# Fitting a minibinder to a DUF2515 protein

How do you cover a patch of aromatic and aliphatic side chains while satisfying the charged groups around it? That is the problem posed by this site on a DUF2515 domain-containing protein from Bacillaceae. Burying oily surface is favorable, but polar groups that lose their water need new partners.

The target sequence: MKHSVSLEIIRKSEGIKRLEHYVKNLIDHDKKAVISLLNEDTLSYPTIYVLSSTIREHNLSKHLSDRNRIALSIQKDILAKERAPAAPFPYSICDLPQYIHSVLRWMVETGSEEKLNTRYRLVIDRAAGLLTTIYQHPDDLLLVSKLLFNRKRARLSTHYVTWAYFSSHNIASLLPIGEKLLSADEEEVAFARELLHFISGLDESDDPYVYFRNWYEENLPYLLHNENSYELTAELAPYVVDHDTKYRECFSHKASSNLREDGFQSLSEQEKEQLANLSYKIRMSSRSEWIEWMNRPLSAQLMLMEEVQHDYDSR

The starting minibinder, 66 residues long: MTLREVKMKKFILQFGIDYLSEDLRDIAEGGNFGDEDLRDMMDIAIEKAKNLIAGIEEFIEDRRKQ

Folding the sequences together gives this model.
């Protein structure tokens, strides 16, 4: 193969039209060279995407590497279902599910920063959705969070990727977002705050990252995925705190569940949160004081909670 | 139709609106595209708009059955 010639470099430095002309002209003179260039491991998915019609028109698909052939099959399936909700990828295209996963990762990893056109961006968004909703591999969370912030930086829509990201059902999905609170890029900080808006008190805090980490560590055992989180960013709440469990924390086995279920569950969400947080603070300070507090009637706890909260805050 | 199903249909329509809005912005920025590409992009955007209208009509009809 000729030195320094790379389809990737041509696409990036000279553009899509020059890339297509170069490839079409080279097909007429040296088809084997084209096949070799297409199959270089260092190519990115966007380069394969922009050449997909040329590959089809000249019947080159059978000469492609497995990675490229599978990526084009995924692309074709996604685009054929463009108007439908995300659907499971049919295994009939490939009998190797783990290999499909690695190709999806490559497509998103190498393609997440490219704009190209909406059909391309739809393919990347759907590939990310397959990673988080079908494969649910934890290592993909960082990759899809990068896509999410790239979409926001490019002033593109983030709704599908946000939904896909939190559809992982993995509480650890909050951590890459929380790390963005430390970004030197003010726009990334603002978007992270927006995605974490469901965390009470975060917007008012002087140090949002420290507040987030403390909230995450405190509430991690009590977080539940919110199955009704189809809201746009302003009302996005992918997780909720199970305040009943946080409040009770195995204090009473049988009697507490029967006697307190109606009383505690009838409280406002704000009252539930306040009592759950206070129960946690007392428990972390003193188990004996916590037992004494939990033995008080709920009505007494409601009456005293602000005064008791101030007492434990001074410690 | 349940509240969950209503919210889901609204969310799917939002995805369609998002991609159509991006199509229109790409067309408006057309300096990076040739005339043939711009015509194709306009045809795709028109088709997406028709599909959104059909989706909205279905959503309205589903709400009337409640």
């Amino acid at each position: 193969m000729k030195h320094s010639v790379s389809l990737e470099i041509i696409r990036k430095s000279e553009g899509i039209k020059r890339l297509e002309h170069y490839v079409k002209n080279l097909i007429d003179h040296d088809k084997k060279a084209v096949i070799s260039l297409l199959n270089e491991d260092t190519l990115s998915y966007p380069t394969i995407y922009v050449l997909s019609s040329t590959i089809r028109e000249h019947n080159l698909s059978k000469h492609l590497s497995d990675r490229n052939r599978i990526a084009l099959s995924i692309q074709k399936d996604i685009l054929a279902k463009e108007r439908a909700p995300a659907a499971p990828f049919p295994y009939s295209i490939c009998d190797l599910p783990q290999y499909i996963h690695s190709v999806l990762r490559w497509m998103v990893e190498t393609g997440s920063e490219e704009k190209l056109n909406t059909r391309y961006r739809l393919v990347i968004d759907r590939a990310a959705g397959l990673l988080t909703t079908i494969y649910q591999h934890p290592d993909d969370l960082l990759l899809v969070s990068k896509l999410l912030f790239n979409r926001k930086r490019a002033r593109l829509s983030t709704h599908y990727v946000t939904w896909a990201y939190f559809s992982s059902h993995n509480i650890a999905s909050l951590l890459p977002i929380g790390e963005k609170l430390l970004s030197a890029d003010e726009e990334e900080v603002a978007f992270a705050r927006e995605l974490l808006h469901f965390i009470s008190g975060l917007d008012e805090s002087d140090d949002p990252y420290v507040y987030f980490r403390n909230w995450y560590e405190e509430n991690l055992p009590y977080l539940l995925h919110n199955e009704n989180s189809y809201e746009l960013t302003a009302e996005l709440a992918p997780y909720v705190v199970d305040h009943d469990t946080k409040y009770r924390e195995c204090f009473s086995h049988k009697a507490s569940s029967n006697l307190r279920e109606d009383g505690f569950q009838s409280l406002s969400e704000q009252e539930k949160e306040q009592l759950a947080n206070l129960s946690y603070k007392i428990r972390m300070s003193s188990r004996s004081e916590w037992i004494e507090w939990m033995n008080r009637p709920l009505s007494a706890q409601l009456m005293l909670m602000e005064e008791v909260q101030h007492d434990y805050d001074s410690r | 139709m349940t509240l969950r199903e209503v919210k889901m249909k609204k969310f799917i329509l939002q995805f369609g609106i998002d991609y159509l809005s991006e199509d229109l912005r790409d067309i408006a920025e057309g300096g990076n595209f040739g005339d043939e590409d711009l015509r194709d992009m306009m045809d795709i955007a028109i088709e997406k708009a028709k599909n959104l209208i059909a989706g909205i009509e279905e959503f309205i009809e589903d709400r009337r059955k409640q």

All structures and binding outcomes here come from computation, not measurement. Each variant is made from the running best, initially the starting design, and compared with it. Replacements are always in the binder.

## The rim of the interface

Problem: Binder E29 only grazes target K115, and binder N51 rests against target R83. What does E29Q/N51K do?

Solution: It gives a poorer predicted binder, with no reliable pose to inspect. Both replacements make the binder more positive near basic target residues, so repulsion is a plausible cause.

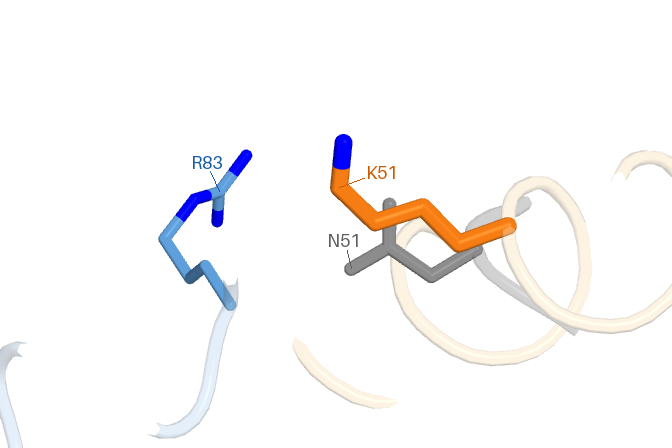
N51K beside target R83, with the old side chain in gray, the new one in orange and the target in blue. Dashes in these pictures mark polar contacts in a single prediction; the text follows the consensus of the predictions, so the two can differ.

## The binding face of helix 1

Problem: Binder R4 hydrogen-bonds to target Y230, while binder Y19 lies against target L122 and hydrogen-bonds to D125. How does R4V/Y19F fare?

Solution: This variant is a poorer predicted binder, and its placement is uncertain. Neither new side chain can form a hydrogen bond, so either loss could be responsible.

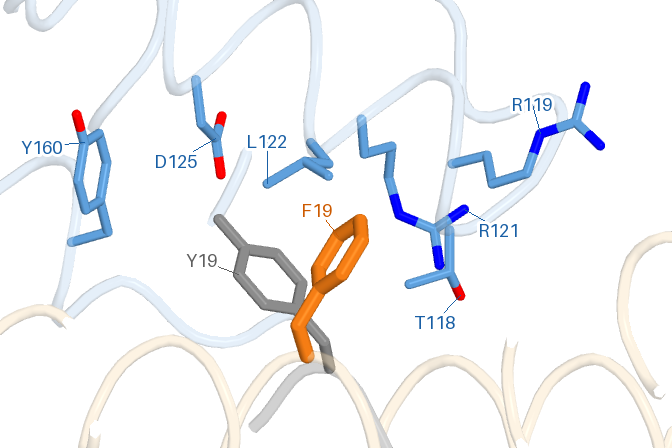
Y19F among target residues including L122, D125 and Y160.

Problem: R4D/Y19H puts polar side chains at the same positions, which meet target Y230, L122 and D125. What follows?

Solution: The result is again a poorer predicted binder without a dependable pose. Histidine may be too short to reach target D125, and aspartate reverses the charge at binder position 4.

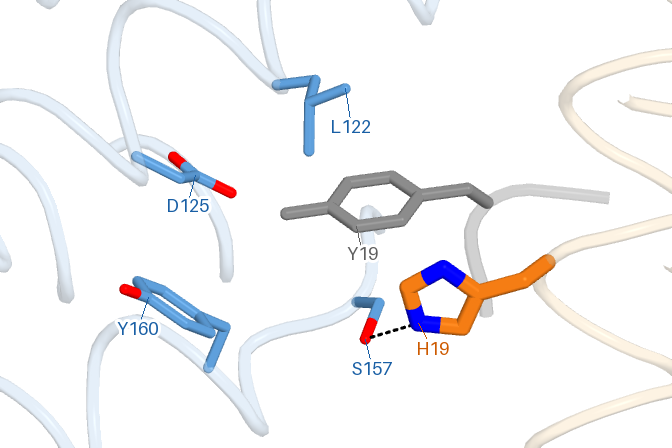
Y19H with target L122, D125, S157 and Y160.

Problem: Binder M8 leans on target Y230, and binder I12 on target P85. What is the effect of M8I/I12V?

Solution: The pair makes a poorer predicted binder, whose contacts cannot be read with confidence. Both positions stay hydrophobic, so shape may matter: isoleucine, for instance, lacks methionine's flexible reach.

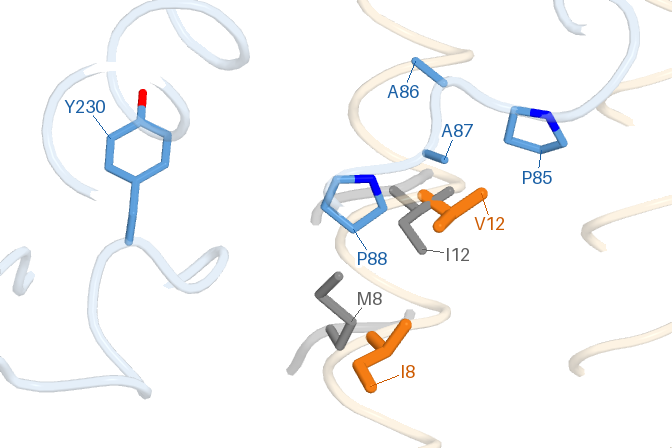
M8I and I12V with target P85, A86, A87, P88 and Y230.

Problem: Binder E22 forms a salt bridge with target R121, touches L156 and hydrogen-bonds to the S157 backbone. Binder R25 lies along target R155, bonding to its backbone, near the like charge of K115. How does E22D/R25L compare?

Solution: It is a poorer predicted binder with no settled pose. Shortening the acid and removing arginine's hydrogen bond may cost more than any relief from repulsion.

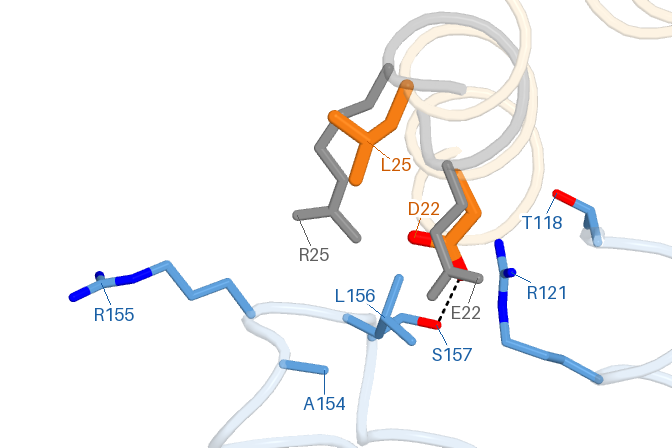
E22D and R25L near target R121, R155, L156 and S157.

Problem: Binder K7 makes a salt bridge with target E231, and binder Y19 meets target L122 and D125. What happens with K7Q/Y19H?

Solution: A poorer predicted binder results, its position on the target unclear. Glutamine gives up the charge pairing, and histidine may substitute badly for tyrosine, but their effects cannot be separated.

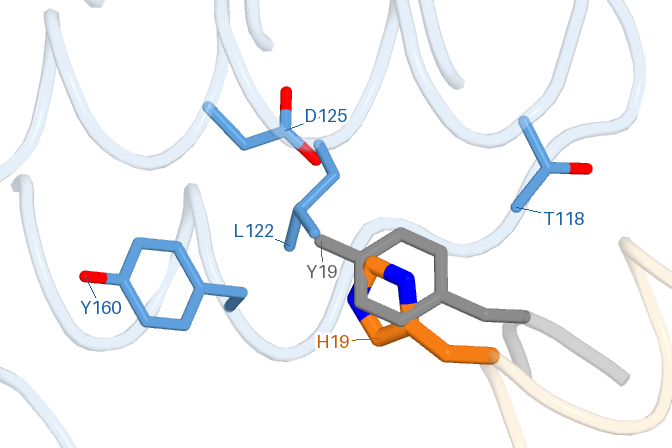
Y19H with target T118, L122, D125 and Y160.

Problem: Q14E/Y19F changes binder Q14, which touches target H159 and L232, along with the tyrosine that bonds to target D125. Where does it rank?

Solution: It too is a poorer predicted binder lacking a trustworthy pose, and the starting design remains the running best. Y19 replacements have now fared badly with different partners, suggesting that the tyrosine and its hydroxyl matter.

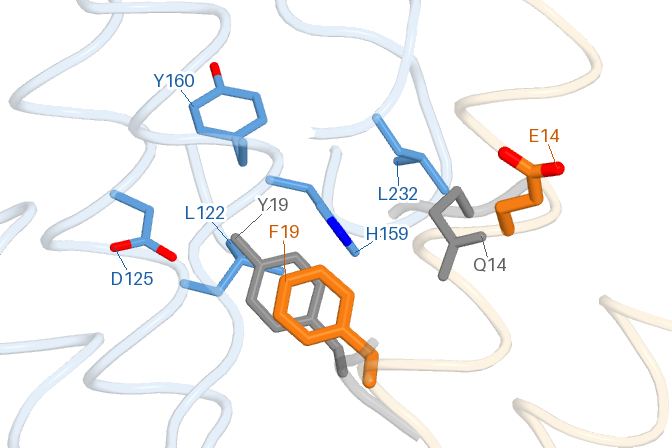
Q14E and Y19F laid onto the earlier design's pose, with target L122, D125, H159, Y160 and L232.

Problem: Binder F11 sits against target W163, Y230 and L232, whereas binder G34, in a loop, has no lasting target contact. What does F11L/G34T bring?

Solution: This is a better predicted binder and becomes the running best, carrying both replacements forward. L11 keeps only the contact with target Y230, and T34 has no steady partner. Elsewhere, binder R4 and D37 gain salt bridges with target E227 and K17 respectively, and binder R25 is no longer close to target K115. The smaller leucine may let the helix settle differently, though threonine could also act by reshaping the loop.

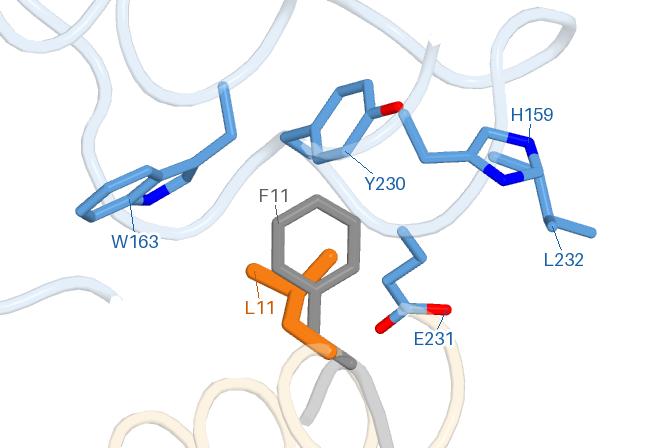
F11L with target H159, W163, Y230, E231 and L232.

Problem: Y19I/E22Y replaces the binder tyrosine facing target L122 and D125, and the glutamate engaging target R121, L156 and S157. How does the design respond?

Solution: It becomes a far poorer predicted binder and cannot be placed reliably. Isoleucine cannot hydrogen-bond to target D125, nor can tyrosine pair charges with R121, so neighboring polar anchors are probably lost together.

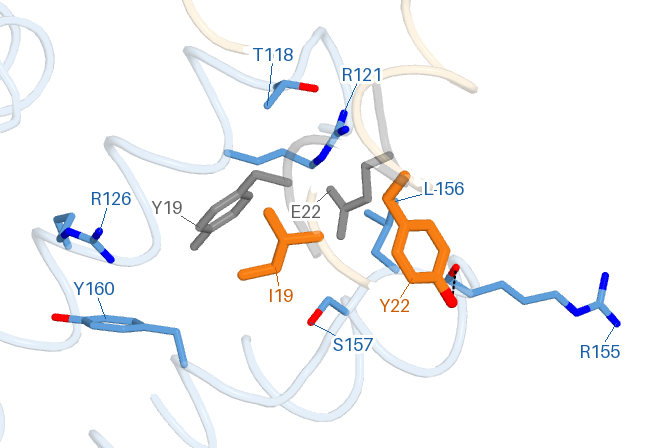
Y19I and E22Y among target residues including R121, R126, L156 and Y160.

Problem: Binder D18 nestles against target S157 and H159 and hydrogen-bonds to both, one turn from binder E22 and its bridge to target R121. What comes of D18N/E22L?

Solution: The variant is a much poorer predicted binder, with an uncertain pose. Removing both negative charges likely weakens the match to this polar, basic part of the target.

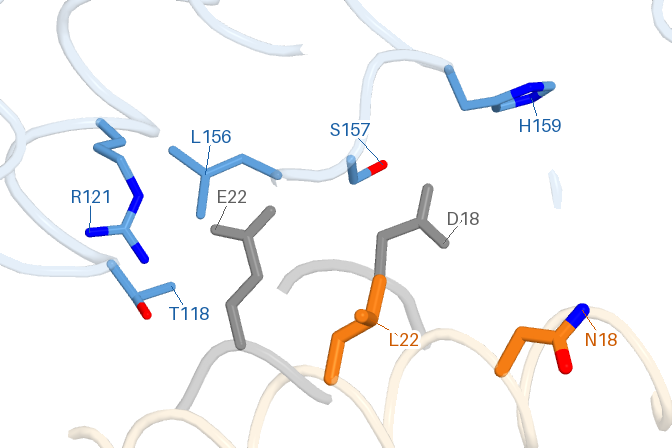
D18N and E22L with target T118, R121, L156, S157 and H159.

## Contacts across both helices

Problem: In the running best, binder I12 touches target P85 and P88, and binder D26 forms a salt bridge with target R121. What does I12A/D26Y do?

Solution: It yields a far better predicted binder, and both replacements join the running best. Neither A12 nor Y26 holds a steady target contact, but the pose shifts. Binder M8 and L11 now reach target W163, and binder Y19 gains a hydrogen bond to target R126. Binder Q14 loses its packing against target H159, binder D23 its packing against target T118, and binder D37 its bridge to target K17. Less bulk beside the prolines may allow a better seating, although neither replacement is tested alone.

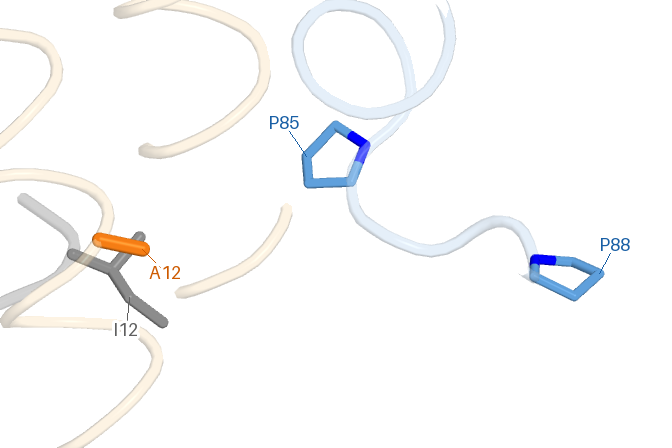
I12A beside target P85 and P88.

Problem: Binder A12 has no regular target partner, while binder E47, on helix 2, rests on target R83 and P85. How does A12I/E47A turn out?

Solution: The outcome is a far poorer predicted binder with no clear pose. Restored bulk at position 12 might obstruct the shifted seating, but trimming E47 could also remove useful packing.

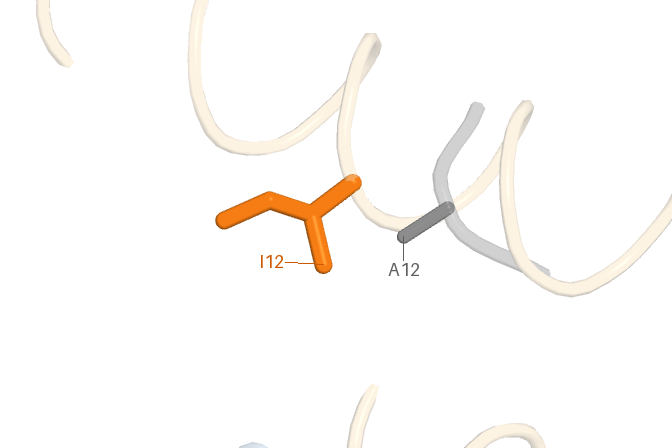
A12I laid onto the earlier design's pose, with no target residue near enough to draw.

Problem: Binder D18 hydrogen-bonds to target S157 and H159, and binder Y26 makes no persistent contact. What about D18T/Y26D?

Solution: This is a poorer predicted binder by a wide margin. T18 merely brushes target S157, H159 and L232, while D26 regains its bridge to target R121 and bonds to the T118 backbone. As the pose moves, binder Y19 meets target Y160 and binder N32 meets target L116, but binder M8 leaves target W163 and binder D37 leaves target N117 and R119. The restored salt bridge apparently cannot offset the losses, and may itself favor a less suitable pose.

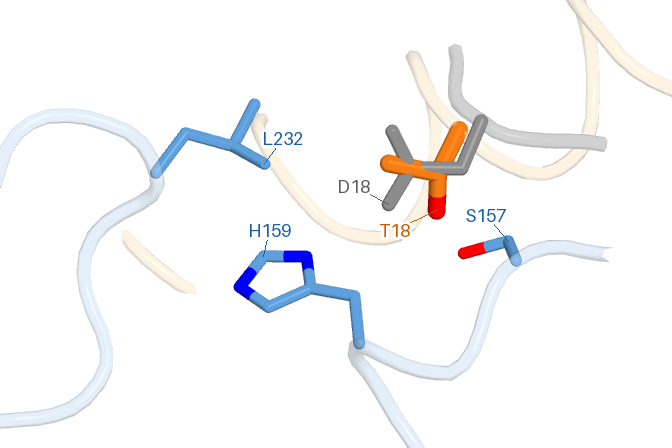
D18T with target S157, H159 and L232.

Problem: Binder D37 lies against target N117 and T118 and hydrogen-bonds to the R119 backbone, while binder D18 holds target S157 and H159. How does D18F/D37E perform?

Solution: It is a much poorer predicted binder whose pose is unresolved, so the running best stands. Phenylalanine cannot supply aspartate's hydrogen bonds, and the longer glutamate may fit less well against the target backbone.

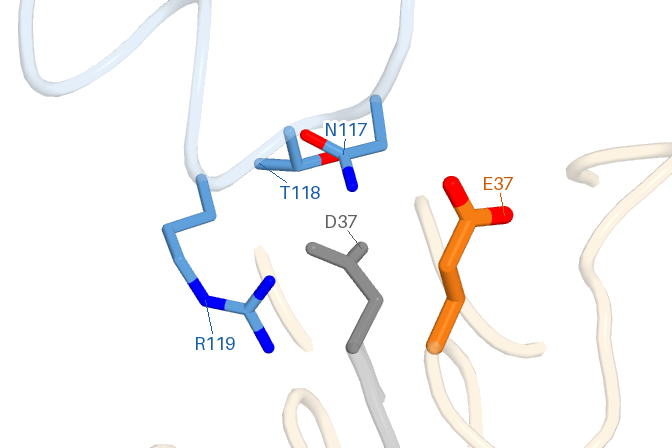
D37E laid onto the earlier design's pose, with target N117, T118 and R119.

## The whole interface

The best design overall is F11L/I12A/D26Y/G34T, a far better predicted binder than the start, with a confidently modelled interface.

Its sequence: MTLREVKMKKLALQFGIDYLSEDLRYIAEGGNFTDEDLRDMMDIAIEKAKNLIAGIEEFIEDRRKQ

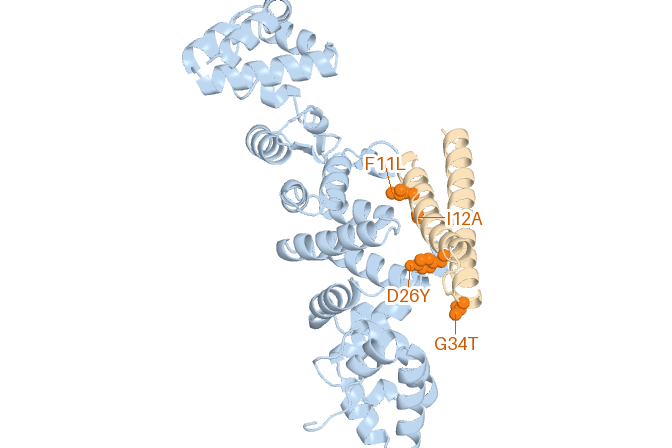
The final complex, with the target in pale blue, the binder in pale orange and side chains that differ from the start as orange spheres.

What does this target want? The predictions favor hydrophobic side chains at binder M8, L11 and F15, gathered around target W163. Beside them they favor precise polar partners: binder D18 for target S157 and H159, binder Y19 for target D125 and R126, and binder E22 for target R121. Every variant that replaces one of these polar residues is a poorer predicted binder, though each carries another replacement too.

Around this core, the modelled interface pairs opposite charges: binder R4 and K7 with target E227 and E231, binder D40 with target R83 and R119, and binder K48 with target E82. Helix 2 adds packing through binder D37, M41, I44, E47 and N51.

With the same caution about paired replacements, the predictions favor leucine at binder position 11 and a small side chain at 12. They argue against adding positive charge near target R83, against stripping the acids from binder positions 18 and 22, and against keeping a salt bridge at position 26 at the expense of the overall fit.